# Designing a minibinder against the RelE toxin

Phe7 is the only aromatic residue that the RelE toxin offers at this site. It sits on a strand near Val5, beside a helix whose exposed face mixes greasy residues (Leu15, Ala16, Ile27) with charged ones (Glu12, Lys20, Arg24, Glu31, Arg34). A binder here has to cover the greasy patches and answer the charges around them. The target is RelE, the toxin of a bacterial toxin-antitoxin pair. Every structure and every change in binding described below is a model's prediction for that variant, not a laboratory measurement.

Target sequence: MAYTVEFLKTAEEELAKLPKEAQRQIIKKVEVLRNDPRPPVAKQLKSAEKFLRLRVGDYRVIYLVEGKHLVVLVVSIGDRKDIYDRLEELSSRVKKWRHTKA

The binder is a 92-residue helical minibinder, and it meets the target mostly through its fifth and last helix. In the starting model, Leu81, Val84, Tyr87, Leu88 and Phe91 of that helix supply greasy contacts, while Asp83 pairs with the target's Lys20 and Lys85 with its Glu12. Each trial below changes one binder residue in the baseline, meaning the best design so far.

Starting binder sequence: MSSAEKQAAEIKSRPAFKGIKDEEAKAKILEIAARLGEIEDEKDREKKARMIKEAQKAAKEARKKYTSPNAKAGIDELDRLLDVKAYLVQFQ

Modelled complex:
Amino acid sequence: MAYTVEFLKTAEEELAKLPKEAQRQIIKKVEVLRNDPRPPVAKQLKSAEKFLRLRVGDYRVIYLVEGKHLVVLVVSIGDRKDIYDRLEELSSRVKKWRHTKA
Amino acid sequence: MSSAEKQAAEIKSRPAFKGIKDEEAKAKILEIAARLGEIEDEKDREKKARMIKEAQKAAKEARKKYTSPNAKAGIDELDRLLDVKAYLVQFQ
């Protein structure tokens, strides 16, 4: 069964700030997750939310797999240097998103 | 507060928006921002796609009409957000 891919509003805003070619590359990689949500190239991060990370050029896509609703949630997109410093903030955003699914 | 109201309020609060002197440009930018909020709330994929295309058209026409640097920057930001939504609606 294929997963639905969702982006947090903040992740959409982050994506919109990137160059168009980076946007296209990120979208192509994320589309693969619909049928393969935990590909070998995705790294699980040491975080309470069990975030996964895809590398796309100089950028990182932080996402999680919510199996209860068959959702791949893209949580954040950012430069490789900055994205890991924000994991606590990202956890807070995910908690808010989960309340909208109840 | 509706998503349209929240989006318009968010744009109003930005220093770059406050730097726009043309009141007609400000009003158009806020109108398009409100459409972004309406798009966010729309559940019907086909209707959402049509709303996105109409908002993109409005942003492109505004880009031709309002030429000050601050107005261009505000309109370009909205256009970038609309392009992302157009892309994402395709795989919902």

## Trial 1: histidine in place of Phe91

Phe91 lies near the end of the binder's last helix, and this change puts histidine there. Predicted binding is weaker, so the baseline stays as it was. Phe91 rests against the target's Val5, Phe7, Glu31 and the carbon-rich part of Arg34, and its backbone hydrogen-bonds to Arg34. With histidine, the model no longer settles on a reliable arrangement, so there are no new contacts to compare. Histidine is also aromatic but more polar, which probably suits Val5 and Phe7 less well.

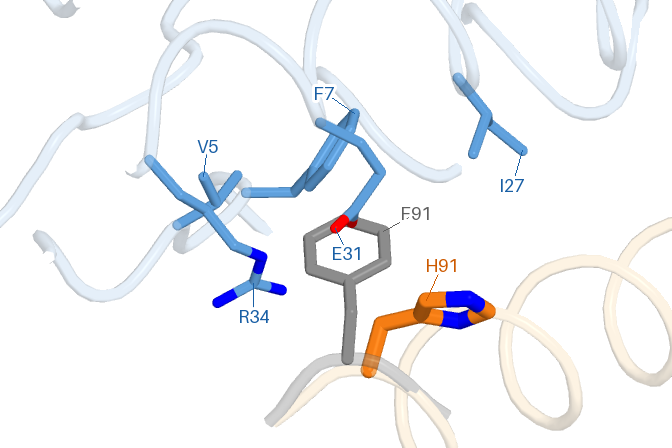
Histidine in place of Phe91, with target residues Val5, Phe7, Ile27, Glu31 and Arg34; the old side chain is gray, the new one orange and the target's residues blue. Dashes in these pictures mark polar contacts in a single prediction; the text goes by what most predictions agree on, which may be fewer bonds.

## Trial 2: leucine in place of Arg80

Arg80 sits at the start of the contacting stretch of the last helix, and leucine replaces it here. The change is predicted to impair binding, and it is not kept. In the baseline model Arg80 makes only slight contact with the target's Ala16, and the leucine variant gives no dependable placement. So the contacts do not explain the result, though the swap does remove a positive charge.

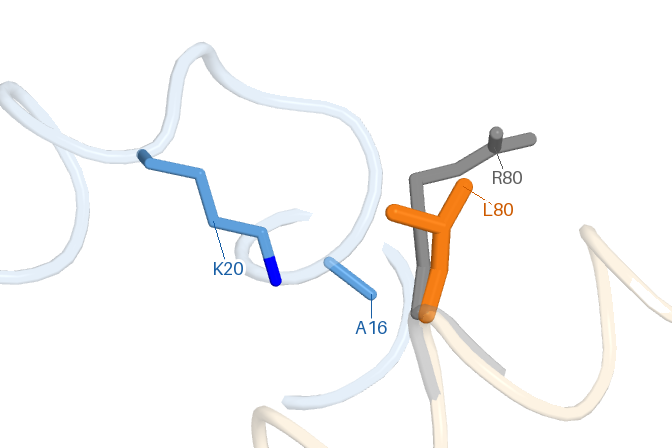
Leucine in place of Arg80, with target residues Ala16 and Lys20.

## Trial 3: isoleucine in place of Leu88

Leu88 faces the target from the middle of the last helix's contact surface, and the change is to isoleucine, a side chain of the same size but different branching. Predicted binding is stronger, and isoleucine is carried forward into the baseline. Both residues touch the same two target residues, Phe7 and Glu12. Elsewhere, the binder's Asp79 gains a salt bridge with Lys20, and the binder's Glu10 no longer crowds the like-charged Glu13. Those shifts in charge may contribute, since the direct contacts at position 88 look unchanged.

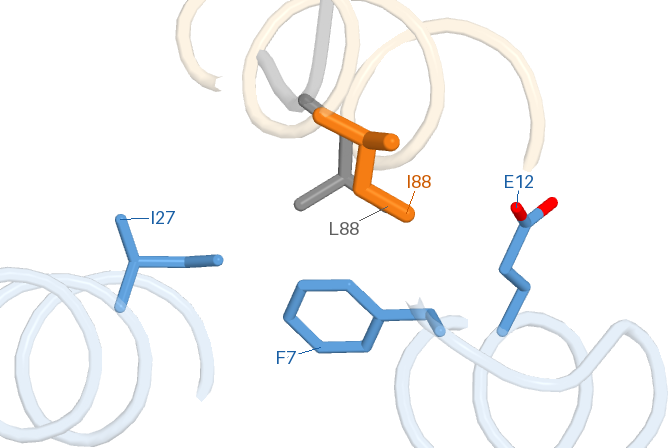
Isoleucine in place of Leu88, with target residues Phe7, Glu12 and Ile27.

## Trial 4: glutamine in place of Asp83

Asp83 is one helical turn before Tyr87, and glutamine takes its place, removing a negative charge. This change is predicted to improve binding, so the baseline now carries Gln83 as well as Ile88. The result is surprising at first, because Asp83 had a salt bridge with the target's Lys20, whereas Gln83 only grazes Lys20 and Gln23. One possible reason is that Asp79 still pairs with Lys20, leaving a second negative charge less necessary. Tyr87 also gains contact with Gln23, while Lys85 comes near the like-charged Lys9, which should not help.

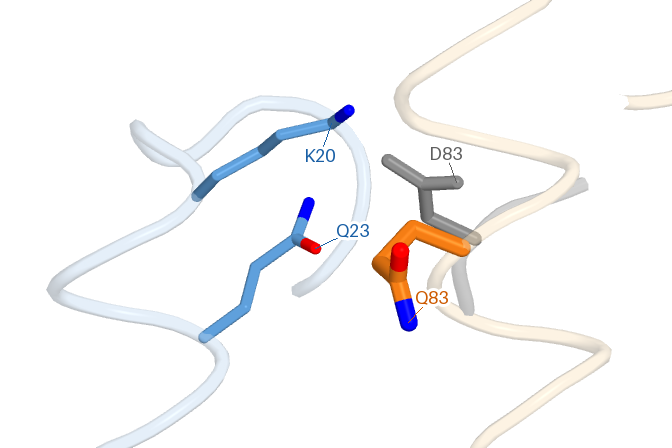
Glutamine in place of Asp83, with target residues Lys20 and Gln23.

## Trial 5: methionine in place of Tyr87

Tyr87 sits in the middle of the interface, and this trial swaps its aromatic ring for methionine's flexible, greasy chain. Predicted binding is weaker, and tyrosine stays. Methionine reaches the same target residues as tyrosine did: Gln23, Arg24 and Ile27. The visible losses lie elsewhere, where Asp79 drops its salt bridge with Lys20 and Arg80 its side-chain hydrogen bond to the backbone of Ala16. Losing these polar links may account for the drop, although the missing aromatic ring could matter too.

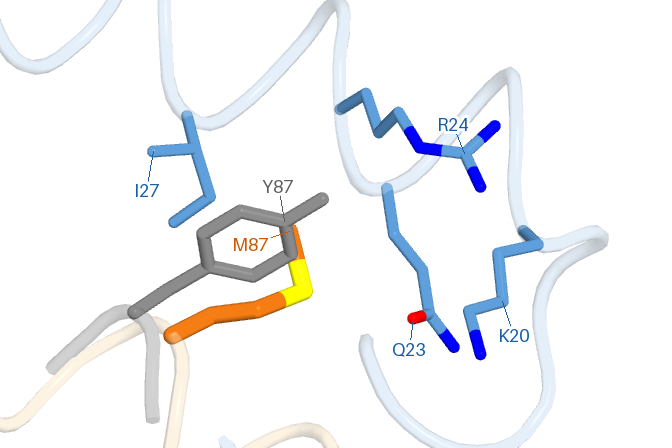
Methionine in place of Tyr87, with target residues Lys20, Gln23, Arg24 and Ile27.

## Trial 6: lysine in place of Phe91

Position 91 is changed again, this time to lysine, which is long and positively charged. Predicted binding is far weaker, and Phe91 remains. In the current baseline the phenylalanine lies against Val5, Phe7, Ile27, Val30, Glu31 and Arg34 of the target. The lysine variant yields no trustworthy model of the complex. A charged side chain is likely a poor substitute beside so many greasy neighbours, even with Glu31 close by.

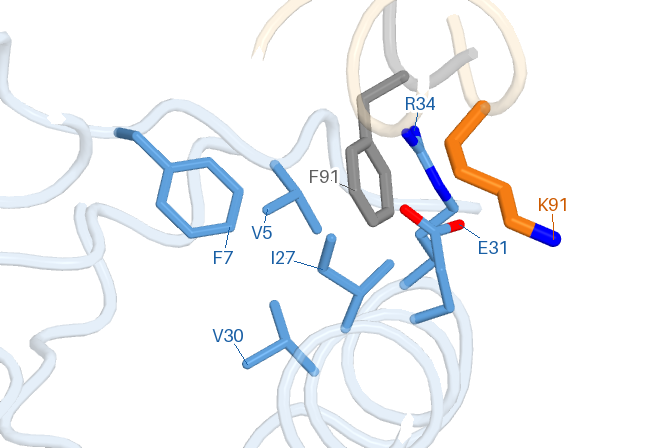
Lysine in place of Phe91, with target residues Val5, Phe7, Ile27, Val30, Glu31 and Arg34.

## Trial 7: methionine in place of Leu81

Leu81 lies next to Arg80 and faces the target's helix. Here it becomes methionine, which is also greasy but longer and more flexible. Predicted binding is stronger, and Met81 joins Ile88 and Gln83 in the baseline. Leucine and methionine both rest against Ala16, so the direct contact is much the same. What is new is a hydrogen bond from the backbone of the neighbouring Arg80 to the target's Gln23, which may be part of the gain.

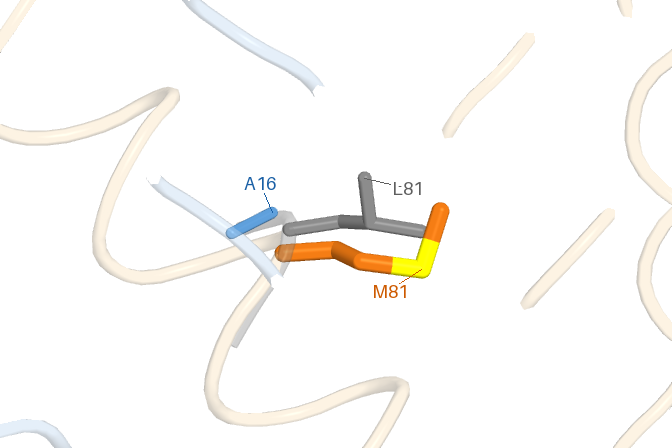
Methionine in place of Leu81, with target residue Ala16.

## Trial 8: tyrosine in place of Arg80

Arg80 is now tested as tyrosine, a bulky aromatic residue with no charge. The change is predicted to impair binding severely, and the baseline keeps arginine. In that baseline, Arg80 has two links to the target: its side chain hydrogen-bonds to the backbone of Ala16, and its own backbone to Gln23. Tyrosine shows neither, resting instead against Leu18 and Lys20. The new contacts probably do not make up for the lost hydrogen bonds.

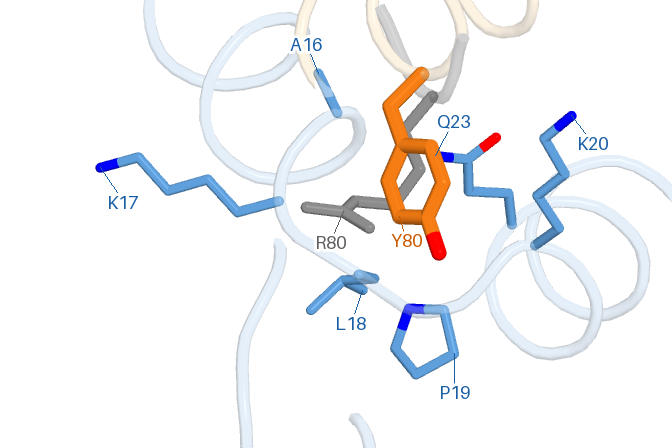
Tyrosine in place of Arg80, with target residues Ala16, Lys17, Leu18, Pro19, Lys20 and Gln23.

## Trial 9: alanine in place of Arg80

Alanine at position 80 trims the side chain almost to nothing. Binding is predicted to be much weaker, so arginine stays. Alanine still touches Ala16, but both of the position's hydrogen bonds, to Ala16 and to Gln23, are gone. Alanine's side chain has no polar group with which to replace arginine's bond, a likely part of the loss.

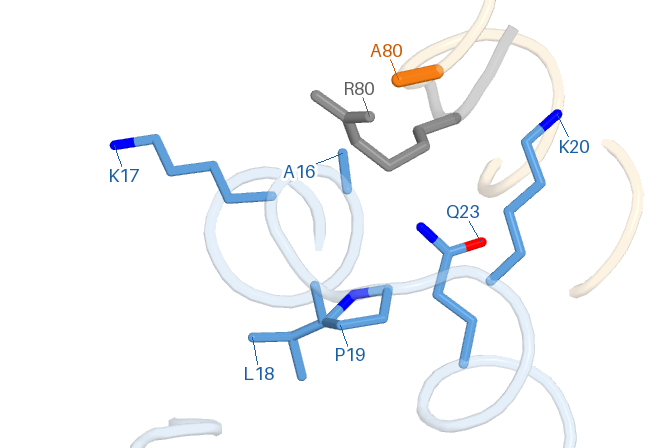
Alanine in place of Arg80, with target residues Ala16, Lys17, Leu18, Pro19, Lys20 and Gln23.

## Trial 10: phenylalanine in place of Arg80

Phenylalanine brings an aromatic ring to position 80 without tyrosine's hydroxyl group. Again predicted binding falls sharply, and the change is dropped. The ring settles against Lys20, while the hydrogen bonds to Ala16 and Gln23 disappear. As a greasy side chain, phenylalanine cannot supply the polar link that arginine made, which fits the result.

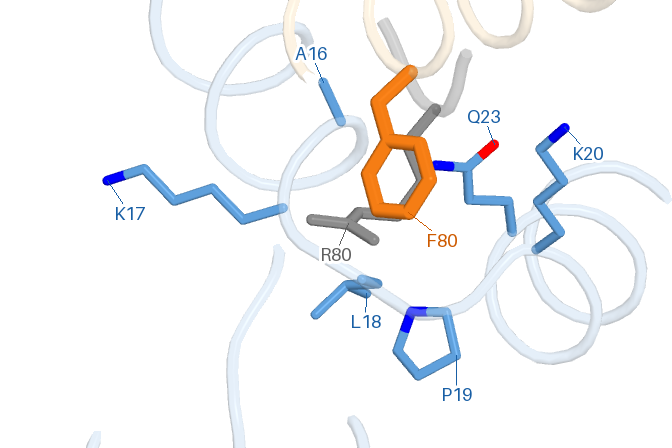
Phenylalanine in place of Arg80, with target residues Ala16, Lys17, Leu18, Pro19, Lys20 and Gln23.

## Trial 11: tyrosine in place of Gln90

Gln90 is beside Phe91, near the end of the last helix, and tyrosine replaces it. Predicted binding is essentially unchanged, and the baseline keeps glutamine. Gln90 contributes a hydrogen bond from its backbone to Arg34. Tyrosine instead rests against Glu31 and hydrogen-bonds to it. One contact appears to be traded for another of similar worth.

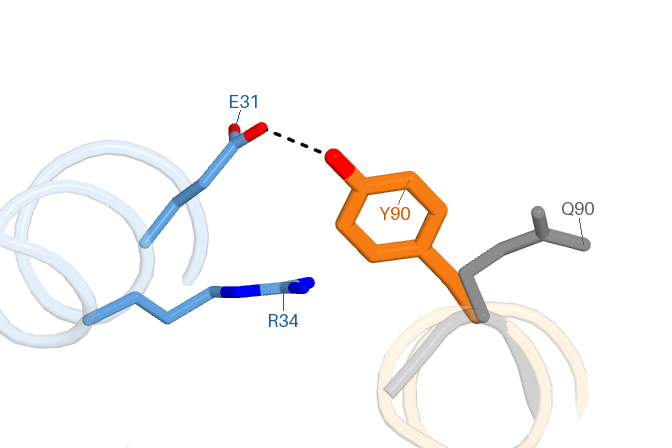
Tyrosine in place of Gln90, with target residues Glu31 and Arg34.

## Trial 12: phenylalanine in place of Tyr66

Tyr66 is in a loop, outside the contacting helix, and the change to phenylalanine removes only its hydroxyl group. The model predicts no real difference in binding, and Tyr66 is retained. Neither residue has a lasting contact with the target, so a small change here would be expected to matter little.

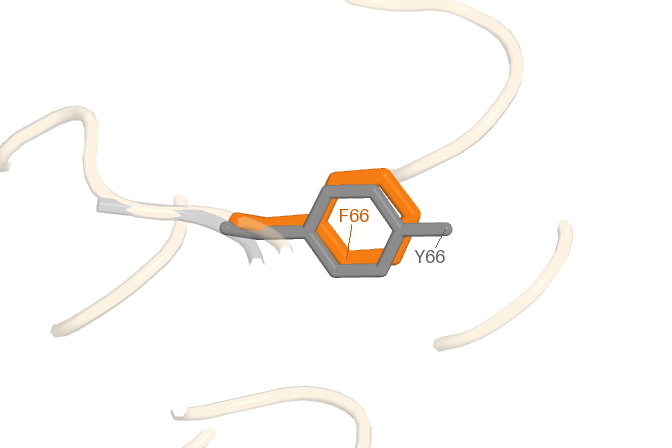
Phenylalanine in place of Tyr66, where no target residue is close enough to be drawn.

## Trial 13: proline in place of Lys85

Lys85 is in the middle of the last helix, and proline takes its place. This is predicted to impair binding greatly, and lysine stays. Lys85 forms a salt bridge with the target's Glu12, whereas proline has no steady contact. Arg80 also loses its side-chain hydrogen bond to the backbone of Ala16. Proline carries no charge to pair with Glu12, and it tends to disrupt helices, so both effects may be at work.

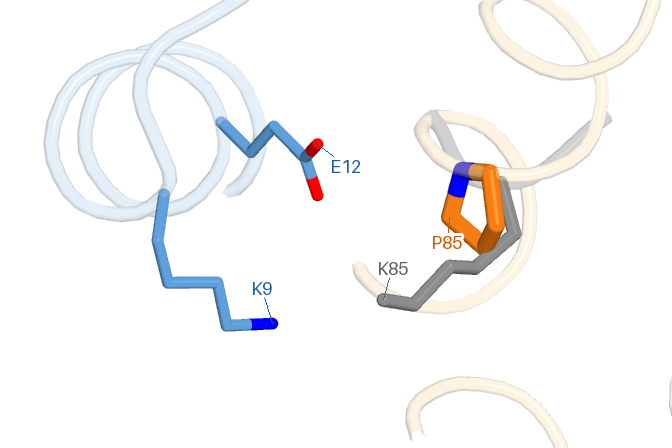
Proline in place of Lys85, with target residues Lys9 and Glu12.

## Trial 14: asparagine in place of Lys85

Asparagine at position 85 is polar but shorter than lysine and uncharged. Predicted binding is weaker, and the baseline does not change. The salt bridge with Glu12 is lost, and asparagine finds no steady partner of its own. The binder's Glu40 also moves away from the like-charged Glu12, which should help if anything. The missing positive charge is the likelier reason for the decline.

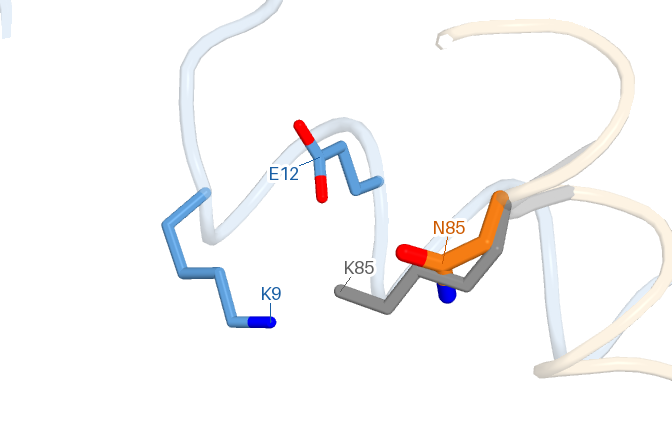
Asparagine in place of Lys85, with target residues Lys9 and Glu12.

## Trial 15: tyrosine in place of Lys85

Tyrosine at position 85 offers size and an aromatic ring in place of charge. Binding is predicted to be far weaker, and lysine is kept. Tyrosine makes only a glancing contact with Glu12, where lysine had a salt bridge. Bulk does not seem to stand in for a positive charge beside this acidic residue.

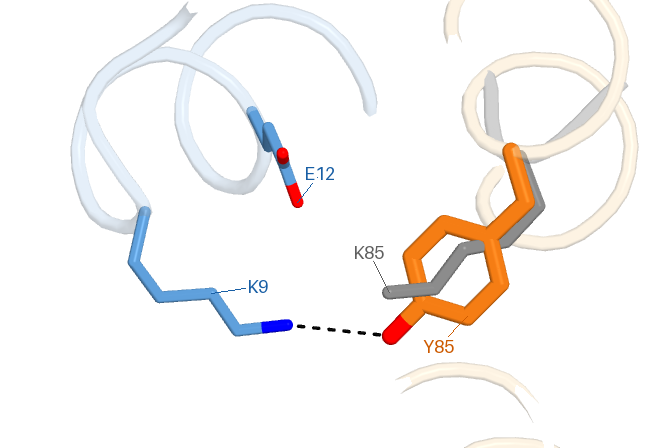
Tyrosine in place of Lys85, with target residues Lys9 and Glu12.

## Trial 16: tryptophan in place of Arg80

Tryptophan, the largest of the aromatic residues, goes in at position 80. Predicted binding is much weaker, and Arg80 stays. Tryptophan makes plenty of contacts, lying against Lys20, Gln23 and Arg24 and hydrogen-bonding to Gln23. However, the whole binder shifts on the target: Asp79 loses its salt bridge with Lys20, and Val84 its contacts with Glu12 and Leu15. The side chain's bulk may force that shift, at the cost of established contacts.

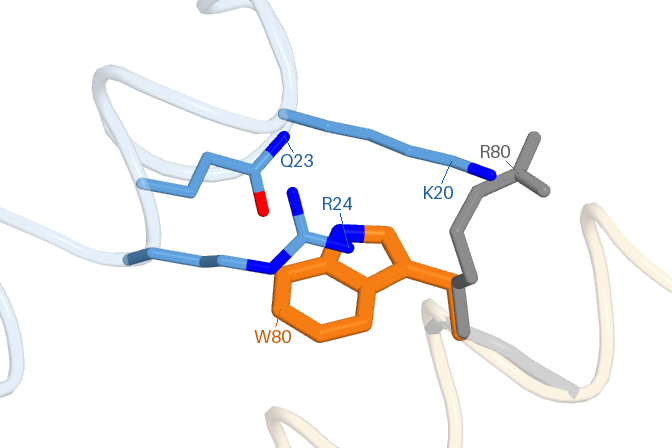
Tryptophan in place of Arg80, with the old binder laid onto the new pose and target residues Lys20, Gln23 and Arg24.

## Trial 17: aspartate in place of Phe91

Aspartate replaces Phe91, exchanging a large greasy ring for a small negative charge. The change is predicted to weaken binding drastically, and phenylalanine remains. Phe91 touches Val5, Phe7, Ile27, Glu31 and Arg34, but with aspartate the model cannot place the binder reliably. A charged group is poorly suited to the greasy residues here, and it would also sit near the like-charged Glu31.

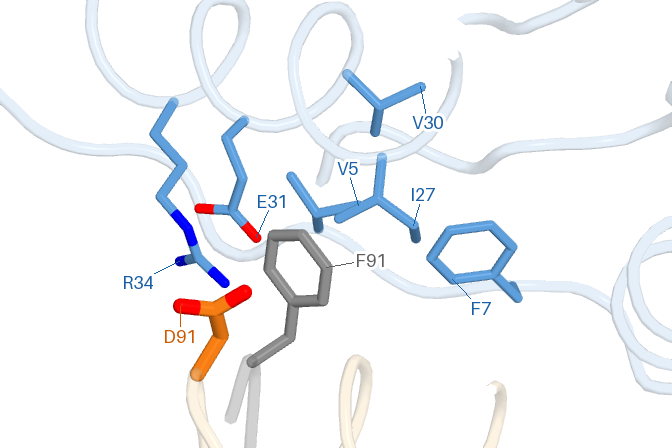
Aspartate in place of Phe91, with target residues Val5, Phe7, Ile27, Val30, Glu31 and Arg34.

## The best design

The best design is the baseline left by trial 7, with Ile88, Gln83 and Met81. Its predicted binding is far stronger than that of the starting design, and its interface is modelled with confidence.

Final binder sequence: MSSAEKQAAEIKSRPAFKGIKDEEAKAKILEIAARLGEIEDEKDREKKARMIKEAQKAAKEARKKYTSPNAKAGIDELDRMLQVKAYIVQFQ

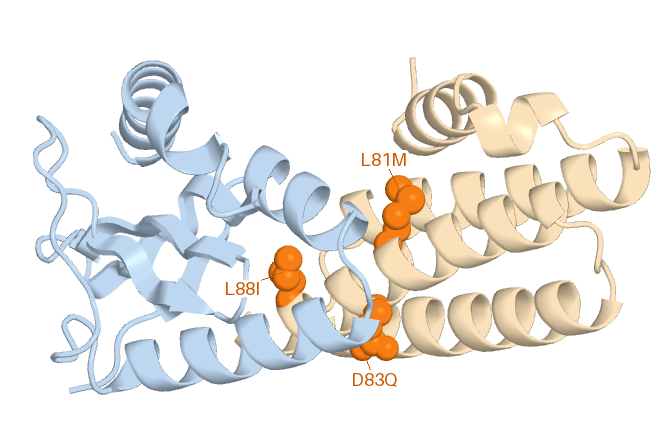
The whole final complex, with the target pale blue, the binder pale orange and the side chains that differ from the start shown as orange spheres.

## What this target wants from a binder

The predictions favor a binder helix that combines greasy contacts with a few well-placed charges. At position 91, facing Val5 and Phe7, they favor phenylalanine; histidine, lysine and aspartate all do worse, so polar or charged groups are best avoided there. At position 88, against Phe7 and Glu12, isoleucine is preferred to leucine, and at position 81, against Ala16, methionine is preferred to leucine. Tyrosine is favored over methionine at position 87, beside Gln23, Arg24 and Ile27.

Arginine is favored at position 80, where leucine, alanine, tyrosine, phenylalanine and tryptophan all fall short. Its hydrogen bond to the backbone of Ala16 is a plausible reason, and extra bulk does not replace it. Lysine is favored at position 85 to pair with Glu12, since proline, asparagine and tyrosine all lose that salt bridge.

Near Lys20, more negative charge is not always better: glutamine is preferred to aspartate at position 83, perhaps because Asp79 already serves that lysine. Position 90 accepts glutamine or tyrosine about equally, and the one change tried at position 66, away from the target, makes no clear difference. Val84 touches Glu12, Leu15, Ala16 and Gln23 in the final model, but it was never varied, so its importance remains untested.